Designing a helical minibinder against an Acetobacterium rubrerythrin domain

A tyrosine near the end of the target's last helix marks one edge of this binding site. From there a strip of leucine, isoleucine and methionine runs between two helices, bordered by lysines, an arginine and a few acids. The target is a rubrerythrin diiron-binding domain-containing protein from Acetobacterium, and the binder is a 94-residue miniprotein. Every structure and every effect on binding described here comes from prediction, and none has been measured.

Target sequence: MNLQEYFLELSHVEKLGEDLYEEFSESCSEKLKPVVLAFSQEEAKHQRLMLDLSRDEHIKDEMVNKEIELILNQQIDHIKINGGKLDIHSEKEFFQFALQVEKNSIDIYSAQLSVYEKESNKYKMFKNITKEERKHMLFILDRLYELK

Starting binder: GVERFIREHRKEIMRAMDEDEPGDEIVRMAKRFADELMEEVEADRRAGRLGPDARENAVEYLEFELETVKADSDDPDEVREFAARVERKIARVR

This is the structural model for those sequences.
């Protein structure tokens, strides 16, 4: 696929992440709700950033390498296959599912860091997104630890 | 033990990310923590305290450290070498 198609598809994946956290916020404990809603809003921000990239005329005609495309497809497959089986009322099942979503997201965005110059705005943007996703992953790991 | 190690180092990693520590410092921290975690794993194993949950937690924490190095390293060879080291550590945990 080309970069425009890639970032558009990634924006759709981010929308699924936003909706997932929002749905869980409706069933999770009141203690968790503010953090889960904050995660949902961060996914919404990522979705808008990827949508904007997909519409950037400066990236059309560039192709995504196969390794990067594979990483995106792994996320799509995980969400489609395992999201359909998810009991959204189970905190443990939700966070086990979400842990893999965040891990795949970090792989997706960190792969972009080698594409852009360190001083560029795109590098800084992808760097910040990966930091936000790592904070999500660390929170999820802490919750799964508490549940064991 | 593994659980105390993870709890204490989670706080340090979160602080470093919140304070925007330089990427090379974060990579150095992640590598150090992966080694120190293995010391705790082996100590708990020798003491008979390394149960299935502790092993799962250690594996997940090692995977987090790999994601940290992927995100903060500028050197693809460093990432590949650390990934191989993490894979070997995970095998030792299990």
């Amino acid at each position: 696929m080309n970069l425009q198609e890639y970032f558009l598809e990634l924006s759709h994946v981010e929308k699924l992440g936003e909706d997932l956290y929002e749905e869980f916020s409706e069933s999770c404990s009141e203690k968790l709700k503010p953090v889960v809603l904050a995660f949902s809003q961060e996914e919404a921000k990522h979705q808008r950033l990827m949508l904007d990239l997909s519409r950037d005329e400066h990236i059309k005609d560039e192709m995504v390498n196969k390794e990067i495309e594979l990483i995106l497809n792994q996320q799509i497959d995980h969400i489609k296959i395992n999201g359909g089986k998810l009991d959204i009322h189970s905190e443990k099942e939700f966070f086990q599912f979400a842990l893999q979503v965040e891990k795949n997201s970090i792989d997706i965005y960190s792969a972009q860091l080698s594409v852009y110059e360190k001083e560029s705005n795109k590098y800084k943007m992808f760097k910040n997104i990966t930091k936000e996703e790592r904070k999500h992953m660390l929170f999820i790991l802490d919750r799964l630890y508490e549940l064991k | 033990g593994v659980e105390r190690f993870i709890r204490e180092h989670r706080k340090e990693i979160m602080r470093a990310m919140d304070e925007d520590e330089p990427g090379d410092e974060i990579v150095r921290m992640a590598k150090r923590f992966a080694d120190e975690l293995m010391e705790e794993v082996e100590a708990d194993r020798r003491a008979g305290r390394l149960g299935p949950d502790a092993r799962e937690n250690a594996v997940e924490y090692l995977e987090f450290e790999l994601e940290t190095v992927k995100a903060d390293s500028d050197d693809p060879d460093e990432v590949r070498e650390f990934a191989a080291r993490v894979e070997r550590k995970i095998a030792r945990v299990r």

Below, residues numbered 99 or higher are the target's, and the rest are the binder's. The starting design lays helices 1 and 3 across the site. F64 sits among R134, M137, L138 and L141, while E3 and N57 flank the tyrosine, Y145. Salt bridges surround them, including R10 to D142, D18 to K135, E60 to K148 and D72 to K127 and R134. Each mutant is built on the current lead, initially this design, and compared with it.

Mutant 1. E3->D + E67->N. E3, in helix 1, rests against Y145. E67, in helix 3, lies along K103, I106 and M137, close to the like charge of D107. Predicted binding under these swaps is impaired, and the starting design stays. D3 still reaches Y145, but N67 keeps only I106, and the E56 salt bridge to K148 disappears. The lost contacts may outweigh any relief of repulsion, though neither swap can be blamed individually.

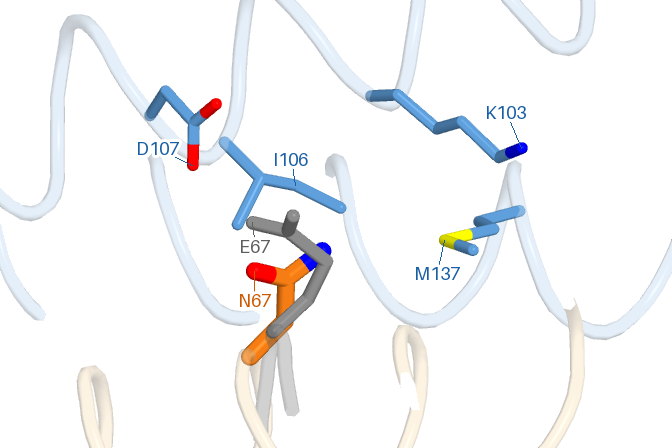
E67->N near target K103, I106, D107 and M137, with the old side chain gray, the new one orange and target residues blue. Each close-up shows one of several predicted models, with close polar atoms joined by dashes; the text follows the consensus of the predictions, so the two can differ.

Mutant 2. E65->L. This helix 3 glutamate makes no lasting contact with the target. When the leucine is introduced, the modelled complex is tighter, and it becomes the current lead. L65 does not touch the target either, and the only new contact is between A71 and T130. The interface offers little explanation, but leucine may steady the helix that carries F64.

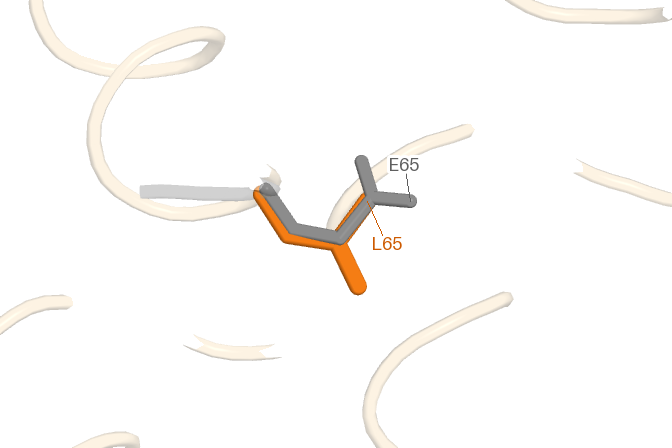
E65->L, with no target residue close enough to be drawn.

Mutant 3. D18->E + F64->H. D18, in helix 1, pairs with K135, and F64 here contacts R134, M137 and L138. The calculations indicate that these swaps strongly disfavor complex formation, so both are dropped. E18 loses the salt bridge, and H64 lies toward L99, K103, M137 and L141, away from R134 and L138. A polar ring on a greasy surface and a broken ion pair could both contribute.

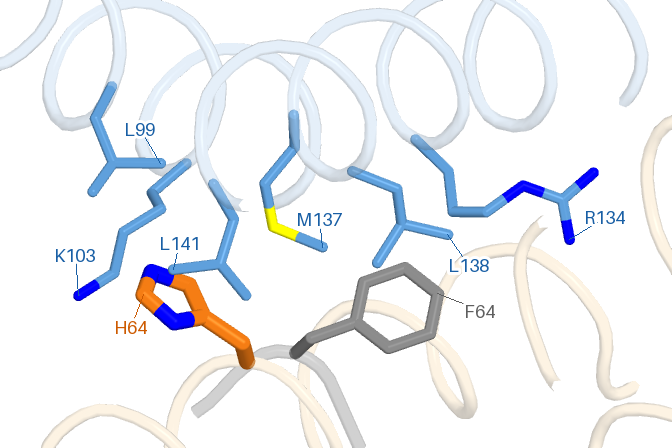
F64->H among target L99, K103, R134, M137, L138 and L141.

Mutant 4. E3->S + D20->E + N57->L + E60->V. E3 grazes Y145, and the loop residue D20 pairs with K131. In helix 3, N57 touches Y145 and hydrogen-bonds to K148, while E60 lies over L99 and L141 and pairs with K148. One would expect this mutant to bind more weakly than the current lead, which stands. S3 loses contact and E20 keeps its bridge. L57 and V60 both find hydrophobic partners, including L141, but give up their polar bonds to K148, which may be the greater cost.

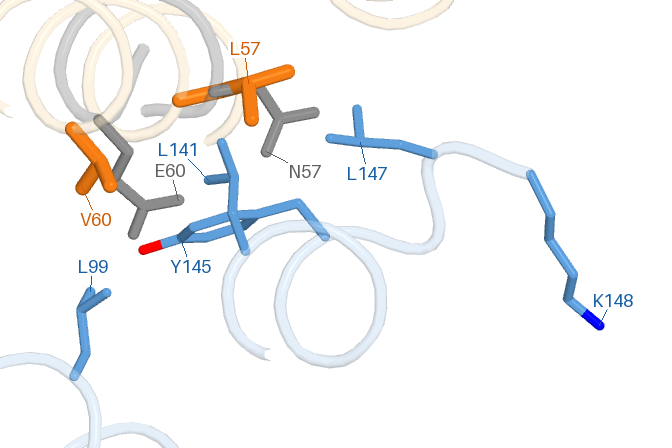
E60->V and N57->L beside target L99, L141, Y145, L147 and K148.

Mutant 5. N57->S + D72->E. N57 meets Y145 and K148, while D72, at the far end of helix 3, bridges K127 and R134. Computed binding under this pair is improved, and both swaps are carried forward. S57 only brushes its neighbors, and R7 gains a hydrogen bond to Y145. E72 keeps both bridges and now also lies against R134. The extra methylene plausibly gives a better reach, and serine may ease crowding, but their contributions cannot be separated.

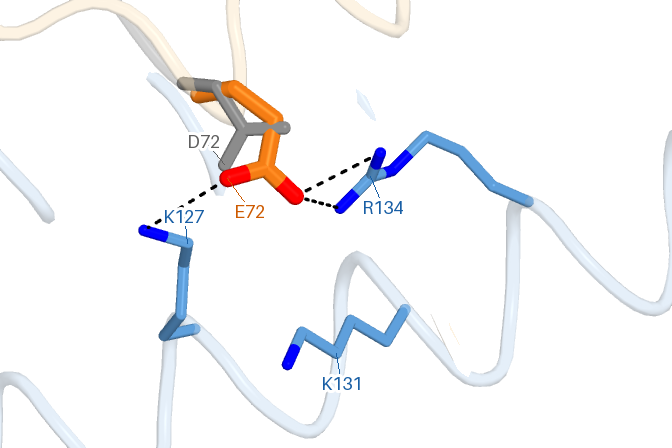
D72->E with target K127, K131 and R134.

Mutant 6. F64->H. In the current lead, the phenyl ring touches R134, M137, L138 and L141. With histidine introduced alone, the predicted complex is weaker, and F64 stays. H64 holds only the two leucines, the binder slides, and R7 loses its bond to Y145. The smaller, more polar ring probably covers this patch less well, which would also account for part of the loss in mutant 3.

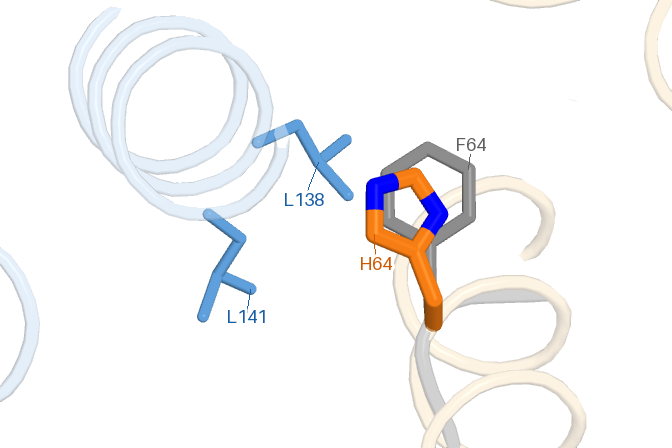
F64->H near target L138 and L141, with the old binder superposed on the new pose.

Mutant 7. D53->Y. D53, early in helix 3, rests against the target's terminal K148. The calculations indicate that tyrosine disfavors complex formation, and it is not kept. Y53 nevertheless touches both Y145 and K148 and hydrogen-bonds to the Y145 backbone. These added contacts do not explain the loss, although removing an acid beside a lysine might.

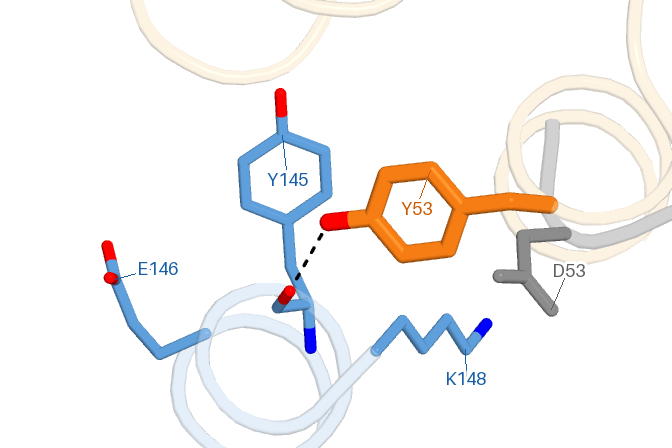
D53->Y beside target Y145, E146 and K148.

Mutant 8. F64->L + D74->E. F64 spans the central patch, and D74, in the loop after helix 3, pairs with K118. One would expect this mutant to bind far more weakly, so the current lead is unchanged. L64 retains L138 and L141 but loses R134 and M137. The binder moves, and E74 leaves K118 to skim K127. Hydrophobicity alone may be insufficient at 64, though the second swap clouds that reading.

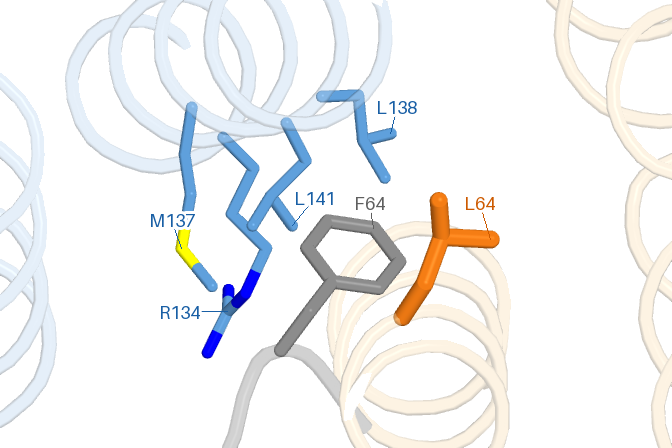
F64->L among target R134, M137, L138 and L141.

Mutant 9. F64->W + E72->W. F64 occupies the middle of the site, and E72 holds K127 and R134. Predicted binding under the two tryptophans is impaired, and neither is retained. The binder docks differently, with W64 on L138 and L141 and W72 against K135. Both of the glutamate's salt bridges are gone, and the larger rings may not fit the original arrangement.

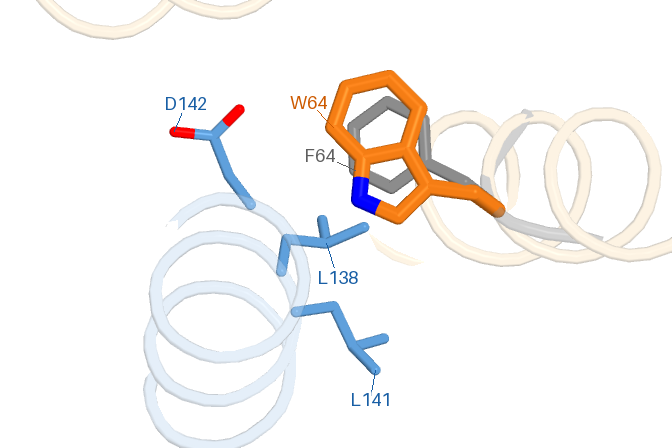
F64->W near target L138, L141 and D142, with the old binder superposed on the new pose.

Mutant 10. S57->Q. The serine makes only glancing contact with Y145 and K148. When glutamine is introduced, the modelled complex is weaker, so S57 remains. Q57 lies against Y145 and makes a backbone hydrogen bond with it, but the R7 bond to Y145 and the E60 bridge to K148 both vanish. A longer side chain here seems to disturb its neighbors' interactions.

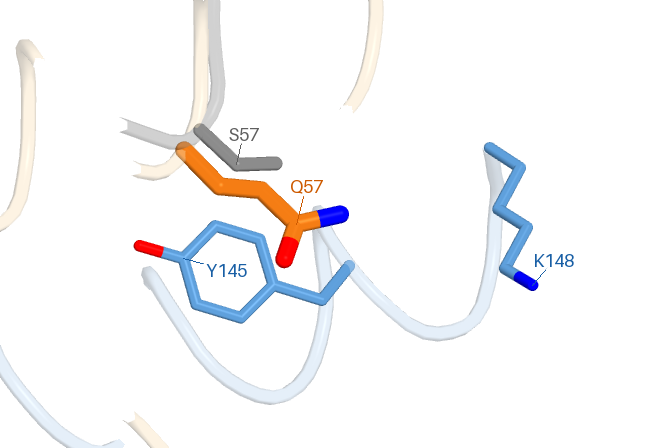
S57->Q beside target Y145 and K148.

Mutant 11. E63->K + K70->R. These helix 3 residues form salt bridges with K103 and D107, respectively. The calculations indicate that the swaps disfavor complex formation, and both are discarded. K63 makes no stable contact, while R70 ends up against the like-charged R134 as the binder repositions. Two complementary pairs are lost, and the added positive charge probably suits this basic surface poorly.

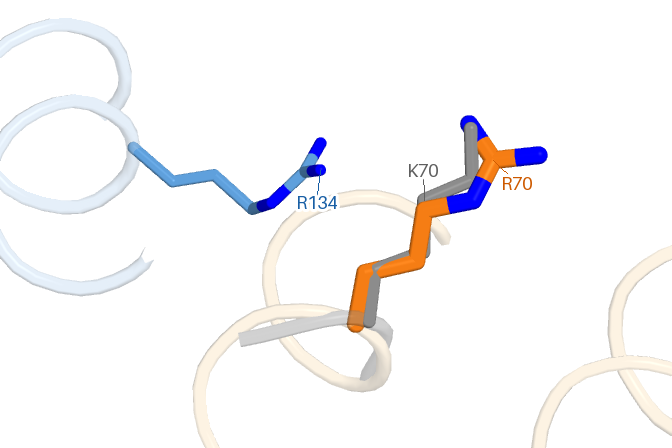
K70->R near target R134, with the old binder superposed on the new pose.

Mutant 12. R7->M + I13->A + E67->A + D74->E. R7 hydrogen-bonds to Y145, and I13, also in helix 1, has no regular target partner. E67 touches I106 and M137 near D107, and D74 pairs with K118. One would expect this mutant to bind about as tightly as the current lead, which is kept. M7 still rests on Y145, A13 brushes L138, A67 keeps I106, and E74 preserves the bridge. These positions appear tolerant, unless gains and losses cancel.

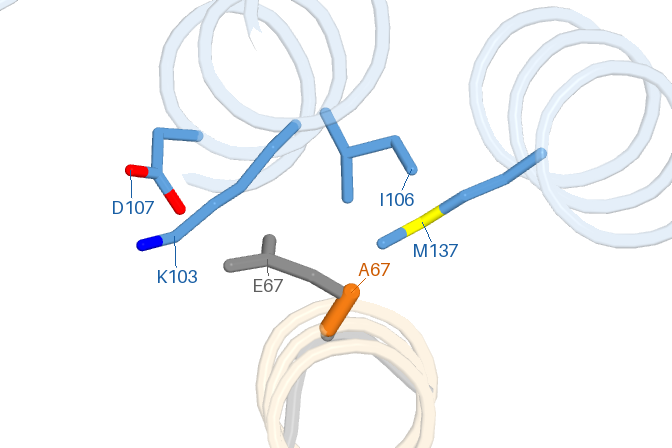
E67->A near target K103, I106, D107 and M137.

Mutant 13. M17->I + D18->R + P52->D + A71->V. M17, in helix 1, touches R134, and D18 pairs with K135. In helix 3, P52 is clear of the target and A71 sits against T130 and R134. Computed binding under this set is impaired, and none of it is kept. I17 just reaches L138, while R18 and D52 engage nothing. The binder is displaced, putting V71 among K131, R134, K135 and L138. Charge reversal at 18 and extra bulk at 71 are both plausible causes.

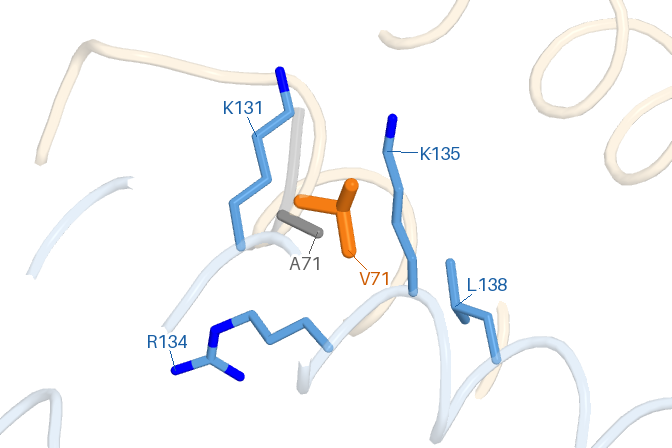
A71->V among target K131, R134, K135 and L138, with the old binder superposed on the new pose.

Mutant 14. A71->W. The alanine's methyl group lies against T130 and R134. When tryptophan is introduced, the predicted complex is much weaker, and A71 stays. The binder can no longer be placed reliably, so no new contacts can be read. The helices probably approach too closely here to admit an indole, consistent with the displacement seen in the mutant carrying valine.

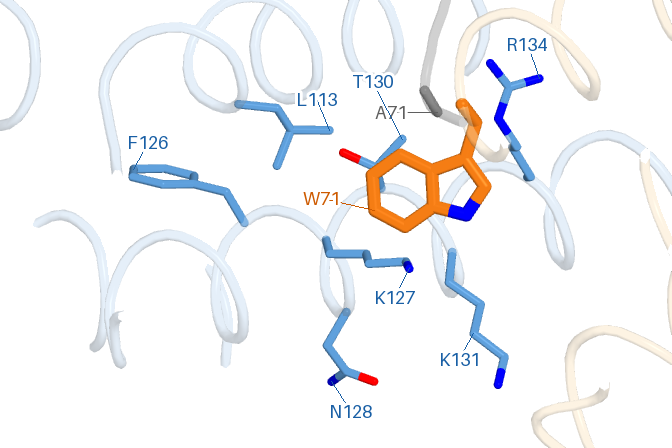
A71->W with target L113, F126, K127, N128, T130, K131 and R134.

Mutant 15. R10->A + M17->Y + S57->R + E63->L. R10, in helix 1, pairs with D142, and E63 with K103. M17 touches R134, and S57 skims Y145 and K148. The calculations indicate that this combination strongly disfavors complex formation, and it is set aside. No trustworthy binding mode emerges. Removing two salt bridges while placing an arginine near K148 could explain that, but no single swap is isolated.

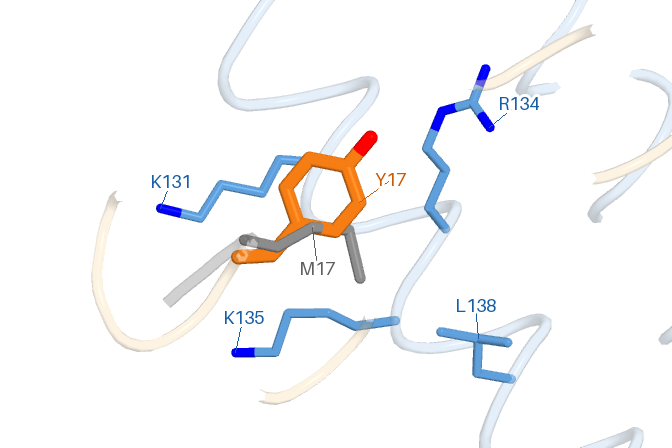
M17->Y near target K131, R134, K135 and L138.

Mutant 16. I13->K + M14->E + E63->I + E72->D. I13 has no regular target partner, whereas M14 lies across K135 and L138. E63 pairs with K103, and E72 with K127 and R134. One would expect this mutant to bind far more weakly, and the current lead stands. Its placement is too uncertain to interpret. Aspartate at 72 was compatible with earlier leads, so suspicion falls more on the new charges in helix 1 and the loss of the acid at 63.

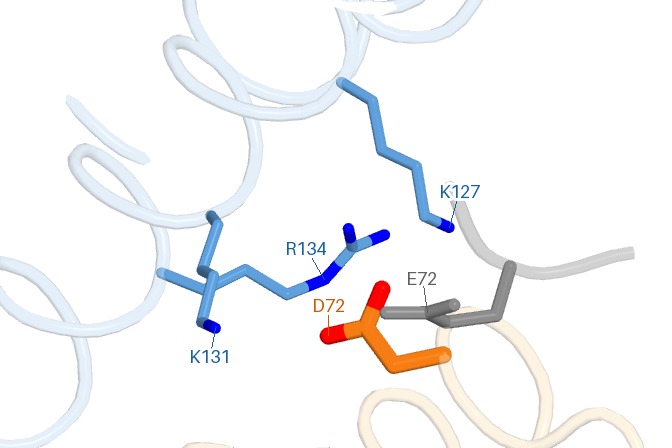
E72->D with target K127, K131 and R134.

Mutant 17. I6->L + M17->L + E39->R + T68->N. I6 in helix 1 and E39 in helix 2 make no lasting target contact. M17 touches R134, and T68, in helix 3, grazes it. Predicted binding under these swaps is improved, and all four are carried forward. L6 reaches Y145, which E3 and R10 also engage more fully. L17 stays against R134, N68 hydrogen-bonds to it, and R39 remains off the interface. Better enclosure of Y145 and R134 is the likely benefit, although credit belongs to the set.

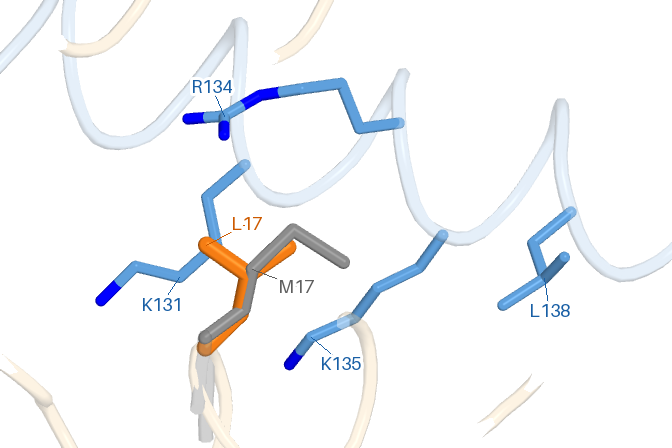
M17->L near target K131, R134, K135 and L138.

Mutant 17 is the best design overall, with a confidently modelled interface and predicted binding far better than the start. It carries I6->L + M17->L + E39->R + N57->S + E65->L + T68->N + D72->E.

Final binder: GVERFLREHRKEIMRALDEDEPGDEIVRMAKRFADELMREVEADRRAGRLGPDARESAVEYLEFLLENVKAESDDPDEVREFAARVERKIARVR

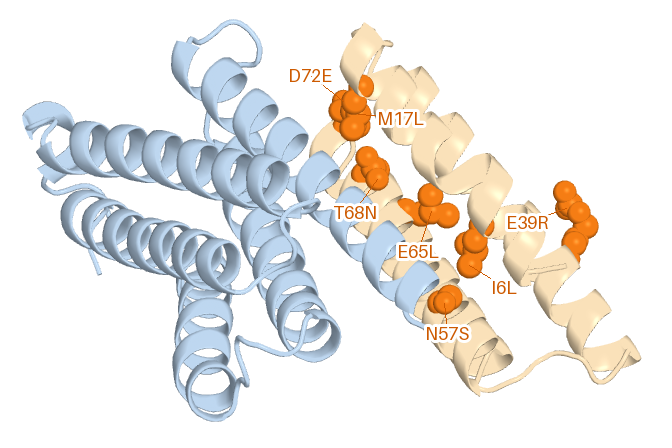
The final complex, with the target pale blue, the binder pale orange and side chains that differ from the start as orange spheres.

For this target, the predictions favor phenylalanine at binder position 64, spanning R134, M137, L138 and L141, with M14 and L17 supplying nonpolar contact alongside. Y145 is best surrounded by helix 1, through E3, L6, R7 and R10, with a small serine at 57. Around R134 the preferred arrangement is a hydrogen-bonding asparagine at 68, alanine at 71 and glutamate at 72. Leucine at 65 also helps, apparently indirectly.

At the rim, the models favor complementary charge: acids at 18, 20, 53, 60 and 74 facing the target's lysines, and bases at 10 and 70 facing D142 and D107. Much of that evidence comes from combined swaps, so the worth of each pair is uncertain. They argue against replacing F64 with histidine, and less conclusively with leucine or tryptophan, against bulk at 57 or 71, and against turning acids into bases opposite lysines. Extra contact alone is a poor guide, since Y53 and Q57 each touch more of the target yet are predicted to weaken binding.